Interviewer: The target is coenzyme PQQ synthesis protein D (PqqD) from Thermoactinomycetaceae. What chemical problem does this site pose?

Designer: It combines an exposed strand edge, which offers backbone hydrogen bonds, with nonpolar patches bordered by charged side chains. A binder has to cover the greasy parts without burying polar groups that have no partner. The structures and outcomes we discuss all come from computation, with no experiment behind them.

Interviewer: The target sequence is: MQFSIPEHIQLTEIEGRWVLLDCRANRFFAINKTGAEFLEQVNLCGEIELAIHHISRAYEIPFERAKNDMEQFIRNLSEKELIFGL

The starting design, an 86-residue minibinder, is: SNPPFEEKKMTREVVERRVARGEAKEVAEDLYYYIKALLIFLAKSKNPGLRRFYIERLREALELFRKLNPELAEELEKEMEEILAQ

Predicted complex (target, then binder):
Amino acid sequence: MQFSIPEHIQLTEIEGRWVLLDCRANRFFAINKTGAEFLEQVNLCGEIELAIHHISRAYEIPFERAKNDMEQFIRNLSEKELIFGL
Amino acid sequence: SNPPFEEKKMTREVVERRVARGEAKEVAEDLYYYIKALLIFLAKSKNPGLRRFYIERLREALELFRKLNPELAEELEKEMEEILAQ
């Protein structure tokens, strides 16, 4: 896995909305379904590029666009200290 | 597509400021999802340190939420009591 999510950062779906909970910092993040699916695919396959291919196929967008979007999402998560290991 | 993610700070200061600015409906929705996420992970967790965080955050959030939606707060408080009784 090229990055990891700390144990106190938890992803769940509640009534159709995706939530990343950070219980240590009194906050959560609302994320969309695409971001949640990407994170699930990274956990399942262990490779970011394969997860990007999944997003590209599932949403019918060019691979290079999916790659740019998901890499920006990863940077945003890292900047907020929601993932480590990059 | 760039997946949006949006940080929701759930501290007393931020919540009370948003209510004072006329955002009571929006912050009540945010508190609701925050509370539901905390309850989900409280119910799953066996880690005493994380459980203490979840409980502390729940009590603070429910106090704030009760001022905005007392009937739903009572339902969420019963859910918490049921989880803690297990």

Each design is compared with the baseline, the best one so far. In the binder's opening loop, P3 lies against target G35, M70 and F73, and P4 against target N32. Can I order P3->E/P4->Y without worrying about losing binding?

Designer: Yes, binding is predicted to hold steady, though without a gain the baseline stays. Both new residues hydrogen-bond through their backbones to target N32, and Y4 covers target N32, T34, G35, D69, M70 and F73. The tyrosine seems to take over the patch that P3 vacates. Elsewhere, some contacts form and others disappear, including the salt bridge from binder E7 to target R27.

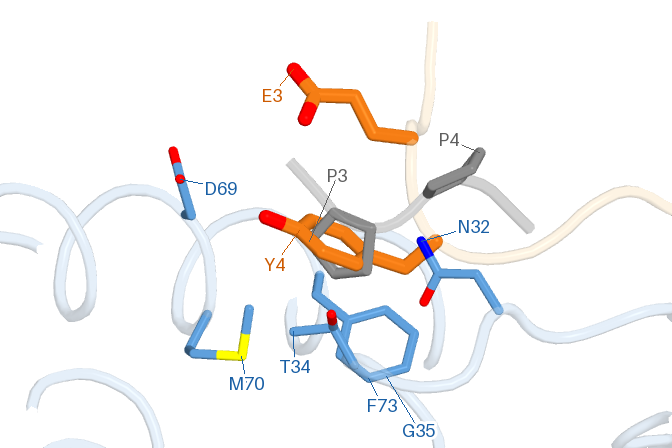
P3->E/P4->Y, with old side chains in gray, new ones in orange, and target N32, T34, G35, D69, M70 and F73 in blue. Dashes in these pictures mark polar contacts in a single prediction; some don't hold up in repeat predictions, and the text doesn't count them.

Interviewer: In the binder's second helix, D30 touches target F28, while Y34 nestles among target L21, N26, R27 and F28. Is the D30->V/Y34->T variant a stronger binder?

Designer: No, it is predicted to be much weaker, and the complex cannot be placed reliably. Threonine probably cannot fill the tyrosine's space, and both new residues are beta-branched, which helices tend to dislike. This design cannot separate their effects.

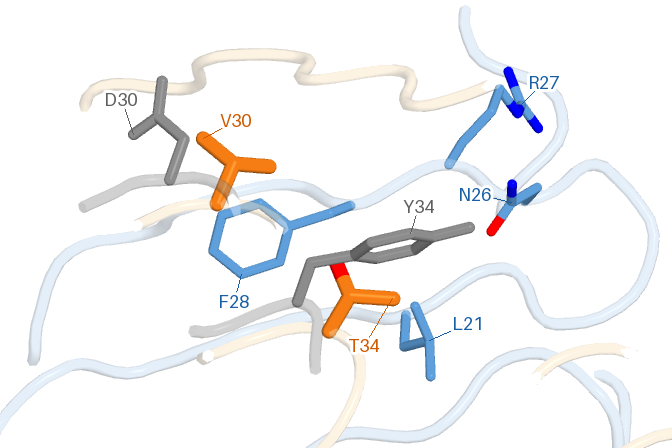
D30->V/Y34->T beside target L21, N26, R27 and F28.

Interviewer: L50, in the binder's third helix, rests on target E7 and H8. True or false: L50->V makes it a weaker binder.

Designer: False; predicted binding barely shifts. The shorter valine keeps no consistent contact with the target, which suggests that touching this polar loop is worth little. The baseline retains leucine.

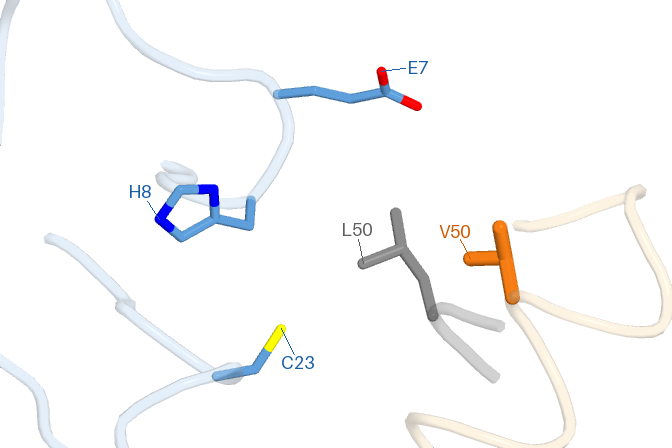
L50->V with target E7, H8 and C23.

Interviewer: K8, on the binder's strand, pairs its backbone with target F28 and also leans against that residue. Would K8->N be a gain or a loss for binding?

Designer: A large predicted loss. Asparagine keeps both the backbone hydrogen bond and the packing, so the contacts don't explain it. One possibility is that asparagine's lower preference for strands makes the pairing more costly.

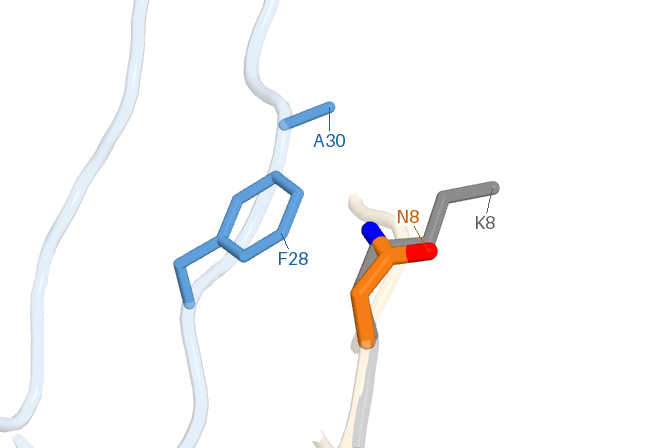
K8->N alongside target F28 and A30.

Interviewer: Binder P3 touches target G35, M70 and F73, and A37 in the binder's second helix touches target L21. Comment on whether P3->Y/A37->V favours or disfavours binding.

Designer: It strongly disfavours binding in the prediction. Y3 meets target T34, M70 and F73, while V37 reaches target T12, V19 and L21. Valine may crowd a close-fitting helix, or the loop may miss proline's stiffness, but neither substitution can be singled out.

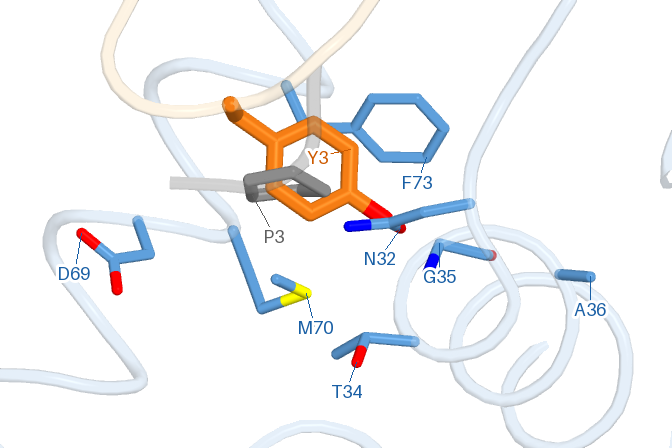
P3->Y near target T34, G35, M70 and F73.

Interviewer: On the binder's strand, E7 lies against target R27 and F29 and forms salt bridges with target R27 and K80. Binder Y34 contacts target L21, N26, R27 and F28. True or false: E7->W/Y34->F would boost affinity.

Designer: False; computed affinity falls steeply, and no dependable bound arrangement emerges. Tryptophan removes the charge that complements two basic residues, while phenylalanine removes a hydroxyl. I suspect the charge, though either could contribute.

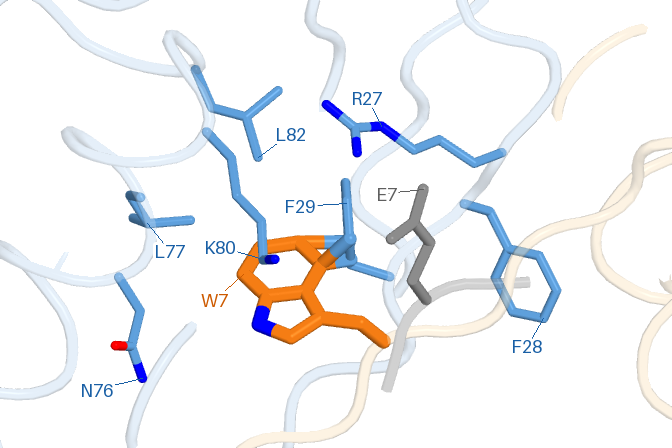
E7->W with target R27, F29 and K80 among its neighbours.

Interviewer: Binder D30 touches target F28, and binder N47, in a loop, only grazes target E7. Can I order D30->A/N47->G without worrying about losing binding?

Designer: No, binding is expected to drop. A30 still touches target F28, G47 has no lasting contact, and binder F53 loses target C23. A flexible glycine might loosen the approach to the third helix, but the loss of aspartate could matter too.

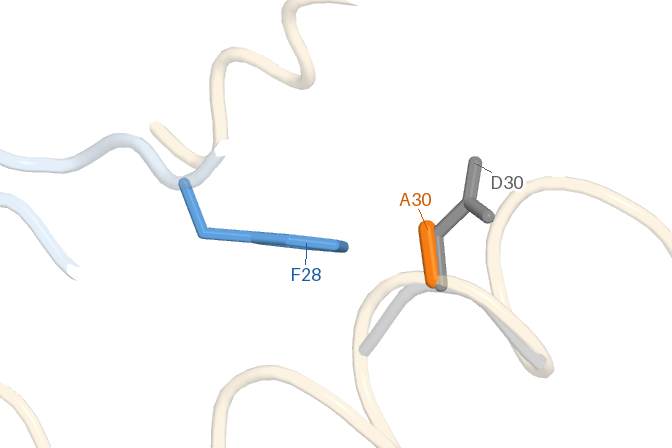
D30->A next to target F28.

Interviewer: At the binder's tip, S1 makes a backbone hydrogen bond to target D69. Is the S1->Y variant a stronger binder?

Designer: No, it is modelled as far weaker. Yet the tyrosine hydrogen-bonds to target D69 and spreads over target T34, Y59, I61 and R65, and binder N2 gains a hydrogen bond to target N32. Binder E7 stops packing against target R27, so accommodating the ring may disturb the strand. A larger footprint does not guarantee a better design.

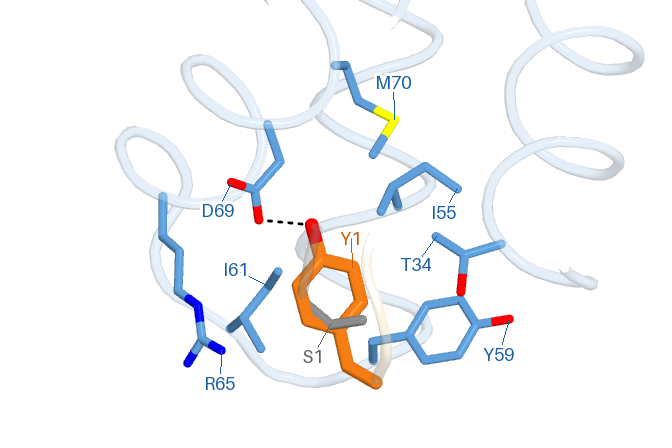
S1->Y, with the old binder overlaid on the new pose, near target T34, Y59, I61, R65 and D69.

Interviewer: Return to binder P3, on target G35, M70 and F73. True or false: P3->E alone weakens binding.

Designer: True, predicted binding weakens. Glutamate leaves that patch and only brushes target N32, while binder F53 loses target C23. A carboxylate is probably a poor match for methionine and phenylalanine. This also suggests that P4->Y compensates for it in the earlier pair.

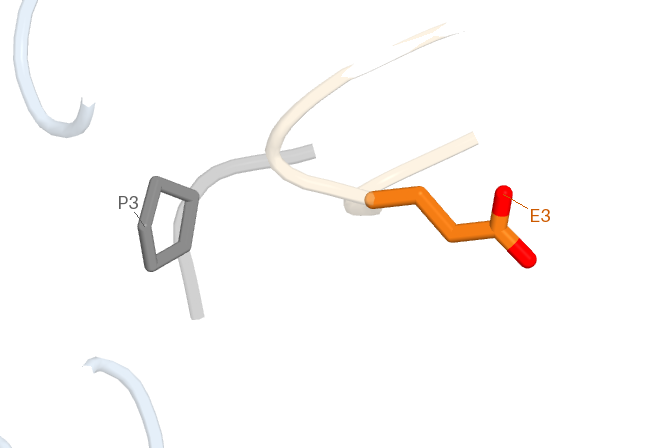
P3->E, with the old binder overlaid on the new pose.

Interviewer: Y32, in the binder's second helix, lies against target E15 and hydrogen-bonds to it. Would Y32->H be a gain or a loss?

Designer: A loss, and the prediction makes it a large one. Histidine holds no stable contact with the target. It can donate a hydrogen bond in principle, but is probably too short to reach the glutamate here.

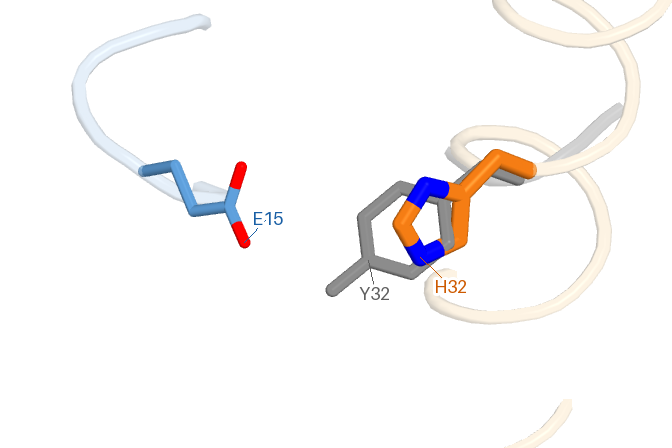
Y32->H with target E15.

Interviewer: Its neighbour on the binder, Y33, rests on target I14 and R17. Comment on whether Y33->H favours or disfavours binding.

Designer: It is predicted to disfavour binding heavily. Histidine touches the same residues, but binder I40 loses target I14. The smaller, more polar ring may cover that isoleucine less well and unsettle the packing around it.

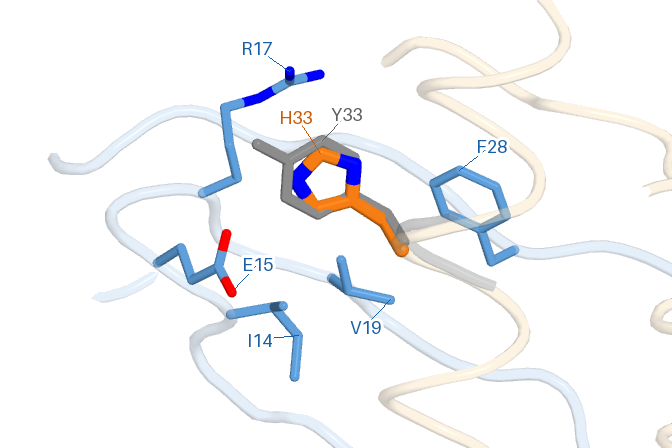
Y33->H among target I14, E15, R17, V19 and F28.

Interviewer: Binder E7 touches target F29 and bridges target R27 and K80. True or false: E7->R would boost affinity.

Designer: False; predicted affinity drops sharply, leaving no trustworthy pose to inspect. Placing a positive charge between two others likely turns attraction into repulsion. Both designs that remove this glutamate fare badly, consistent with a need for its negative charge.

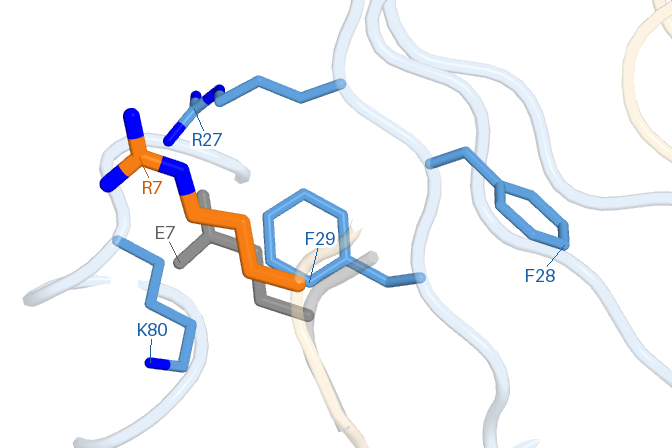
E7->R beside target R27, F28, F29 and K80.

Interviewer: Binder Y34 spans target L21, N26, R27 and F28. Can I order Y34->A without worrying about losing binding?

Designer: No, binding is expected to fall a long way. Alanine retains only target F28. Because this substitution comes alone, it is direct support for the idea that a large side chain is needed to fill that space.

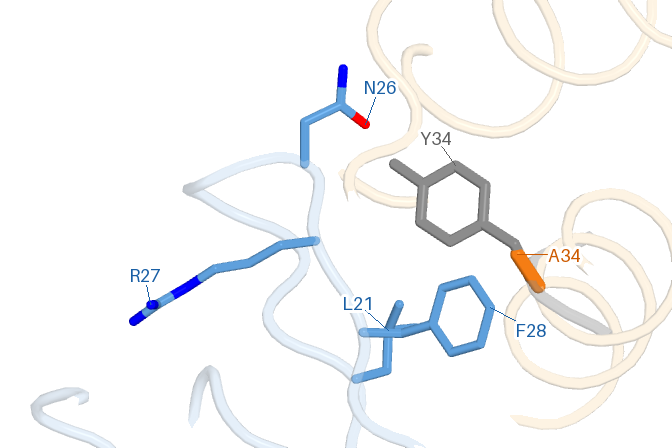
Y34->A with target L21, N26, R27 and F28.

Interviewer: F53, in the binder's third helix, sits against target C23 and R24. Is the F53->I variant a stronger binder?

Designer: Yes, it is predicted to be stronger, and it becomes the baseline. Isoleucine touches the same target residues, so the contacts alone give no reason. A compact aliphatic side chain may fit this loop more comfortably than a broad ring.

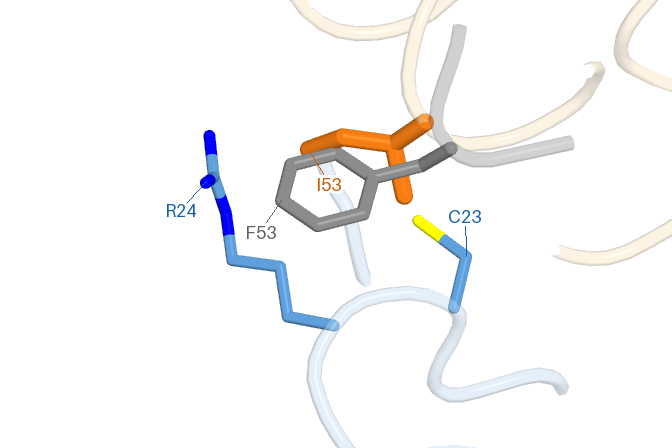
F53->I against target C23 and R24.

Interviewer: With I53 carried forward, consider K9 on the binder's strand, which only skims target N26 and R27. True or false: K9->P weakens binding.

Designer: False; computed binding hardly moves, and the baseline keeps lysine. Proline has the same glancing contacts. Target N26 gains a hydrogen bond from binder Y34 and loses those from binder R57 and E60. Proline often disrupts strands, but may be tolerated here because the backbone bonds to the target come from its neighbours.

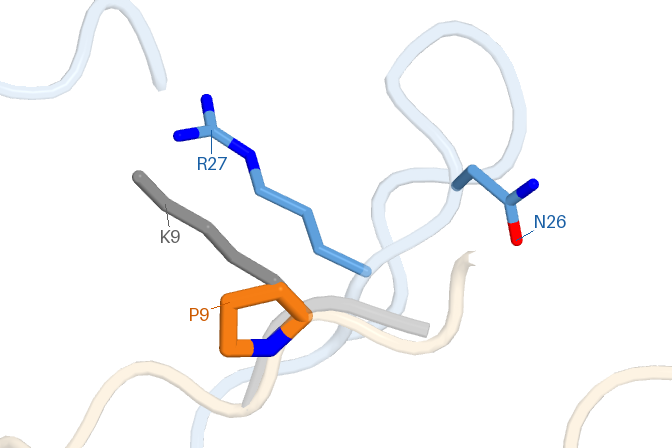
K9->P near target N26 and R27.

Interviewer: F5, on the binder's strand, sits among target F29, I31, F73, N76 and K80. In this baseline, binder Y33 touches target I14, R17 and F28. Would F5->Y/Y33->W be a gain or a loss?

Designer: A predicted loss. Y5 keeps its neighbours except target K80, and W33 adds target E15. The new hydroxyl may be unwelcome in a largely nonpolar pocket, or tryptophan may be too bulky. The pair leaves that open.

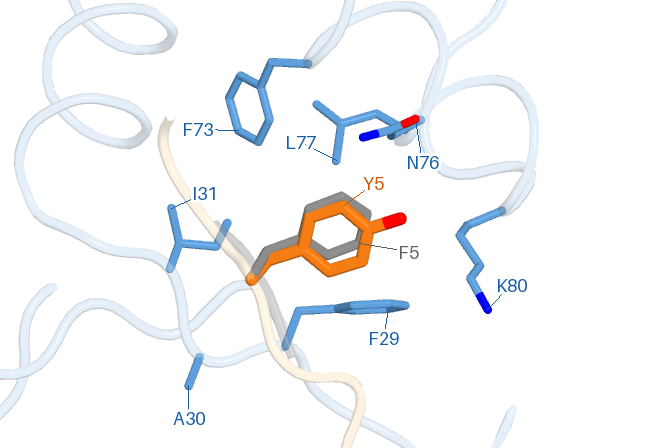
F5->Y amid target F29, I31, F73, N76 and K80.

Interviewer: Binder F5 occupies that same pocket, and T11, in the loop after the binder's strand, touches target N26. Comment on whether F5->M/T11->P favours or disfavours binding.

Designer: It favours binding in the prediction, and both substitutions join I53 in the baseline. M5 contacts target F29, I31, F73 and N76, and trades target K80 for L77. P11 stays on target N26, which gains packing from binder M10 and a hydrogen bond from binder Y34, while losing those from binder R57 and E60. Flexible methionine may adapt to the pocket and proline may steady the loop, but this design cannot divide the credit.

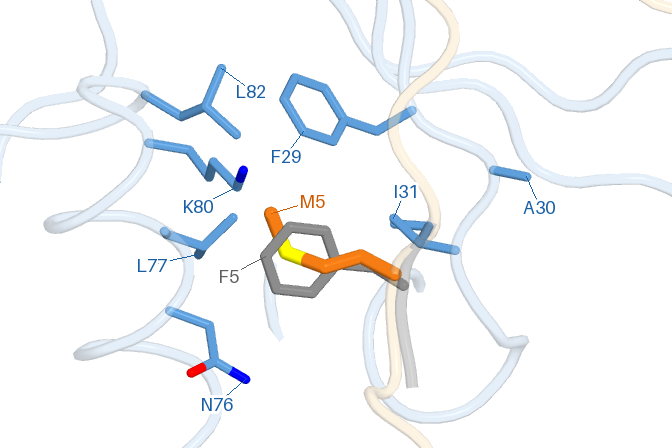
F5->M amid target F29, I31, N76, L77 and K80.

Interviewer: Binder Y32 hydrogen-bonds to target E15, and binder Y34 now bonds to target N26 as well as touching target L21, R27 and F28. True or false: Y32->H/Y34->D would boost affinity.

Designer: False; modelled affinity goes far down, and the binder has no convincing placement. Y32->H is already costly alone in an earlier baseline. Aspartate probably adds to the damage by putting a short, charged group beside the target's leucine and phenylalanine.

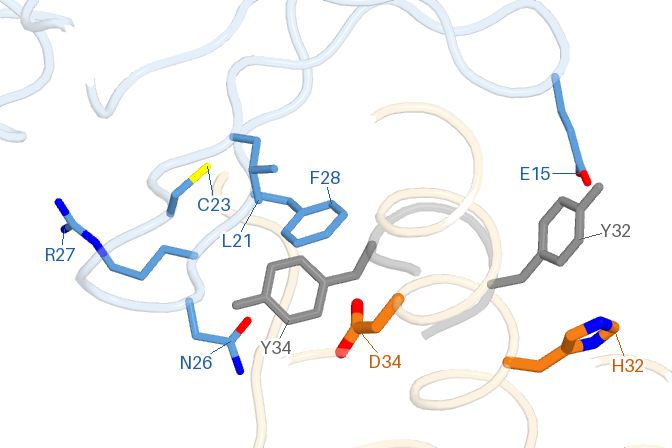
Y32->H/Y34->D with target E15, L21, C23, N26, R27 and F28.

Interviewer: Binder P11 rests on target N26. Can I order P11->G without worrying about losing binding?

Designer: Yes, binding is expected to hold steady, and proline stays in the baseline. Glycine makes only faint contact with target N26, and binder M10 stops packing there. That tolerance suggests loop stiffness matters little, and points indirectly to methionine as the source of the earlier gain.

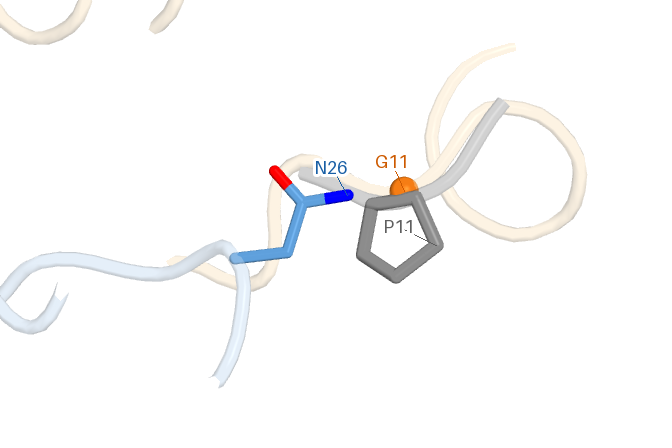
P11->G beside target N26.

Interviewer: Which design comes out best overall?

Designer: The one carrying F5->M/T11->P/F53->I. It is predicted to bind far better than the start, and its interface is modelled with confidence.

Its sequence is: SNPPMEEKKMPREVVERRVARGEAKEVAEDLYYYIKALLIFLAKSKNPGLRRIYIERLREALELFRKLNPELAEELEKEMEEILAQ

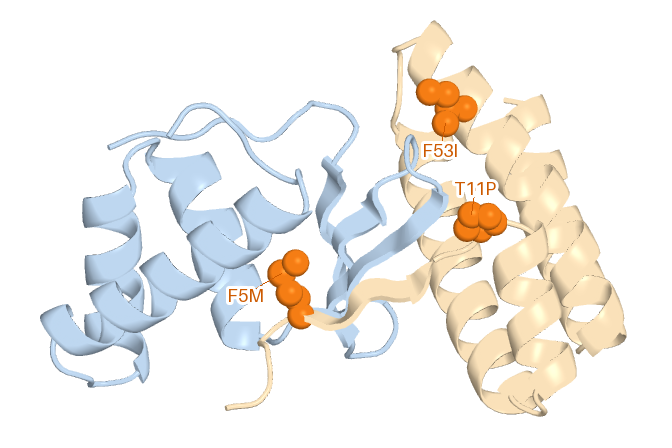
The whole final complex, with the target in pale blue, the binder in pale orange, and side chains that differ from the start as orange spheres.

Interviewer: What does this target want from a binder?

Designer: The predictions favour a strand paired along the target's edge, with the backbones of binder E6, K8 and M10 bonding to target A30, F28 and N26. Binder position 7 needs a negative charge for target R27 and K80, and position 8 prefers lysine to asparagine. Position 5 suits a nonpolar side chain, with methionine in the best design reaching target F29, I31, F73 and L77.

On the binder's second helix, they favour tyrosines: Y32 to reach target E15, Y33 to cover target I14 and R17, and Y34 to fill the space by target L21, N26 and F28. On the third helix, isoleucine at 53 does better than phenylalanine against target C23 and R24. Binder positions 9, 11 and 50 tolerate the substitutions tried.

The predictions argue against reversing the charge at binder position 7, shrinking those tyrosines, putting tyrosine at position 1, or placing glutamate at position 3 with nothing else to cover the neighbouring nonpolar patch.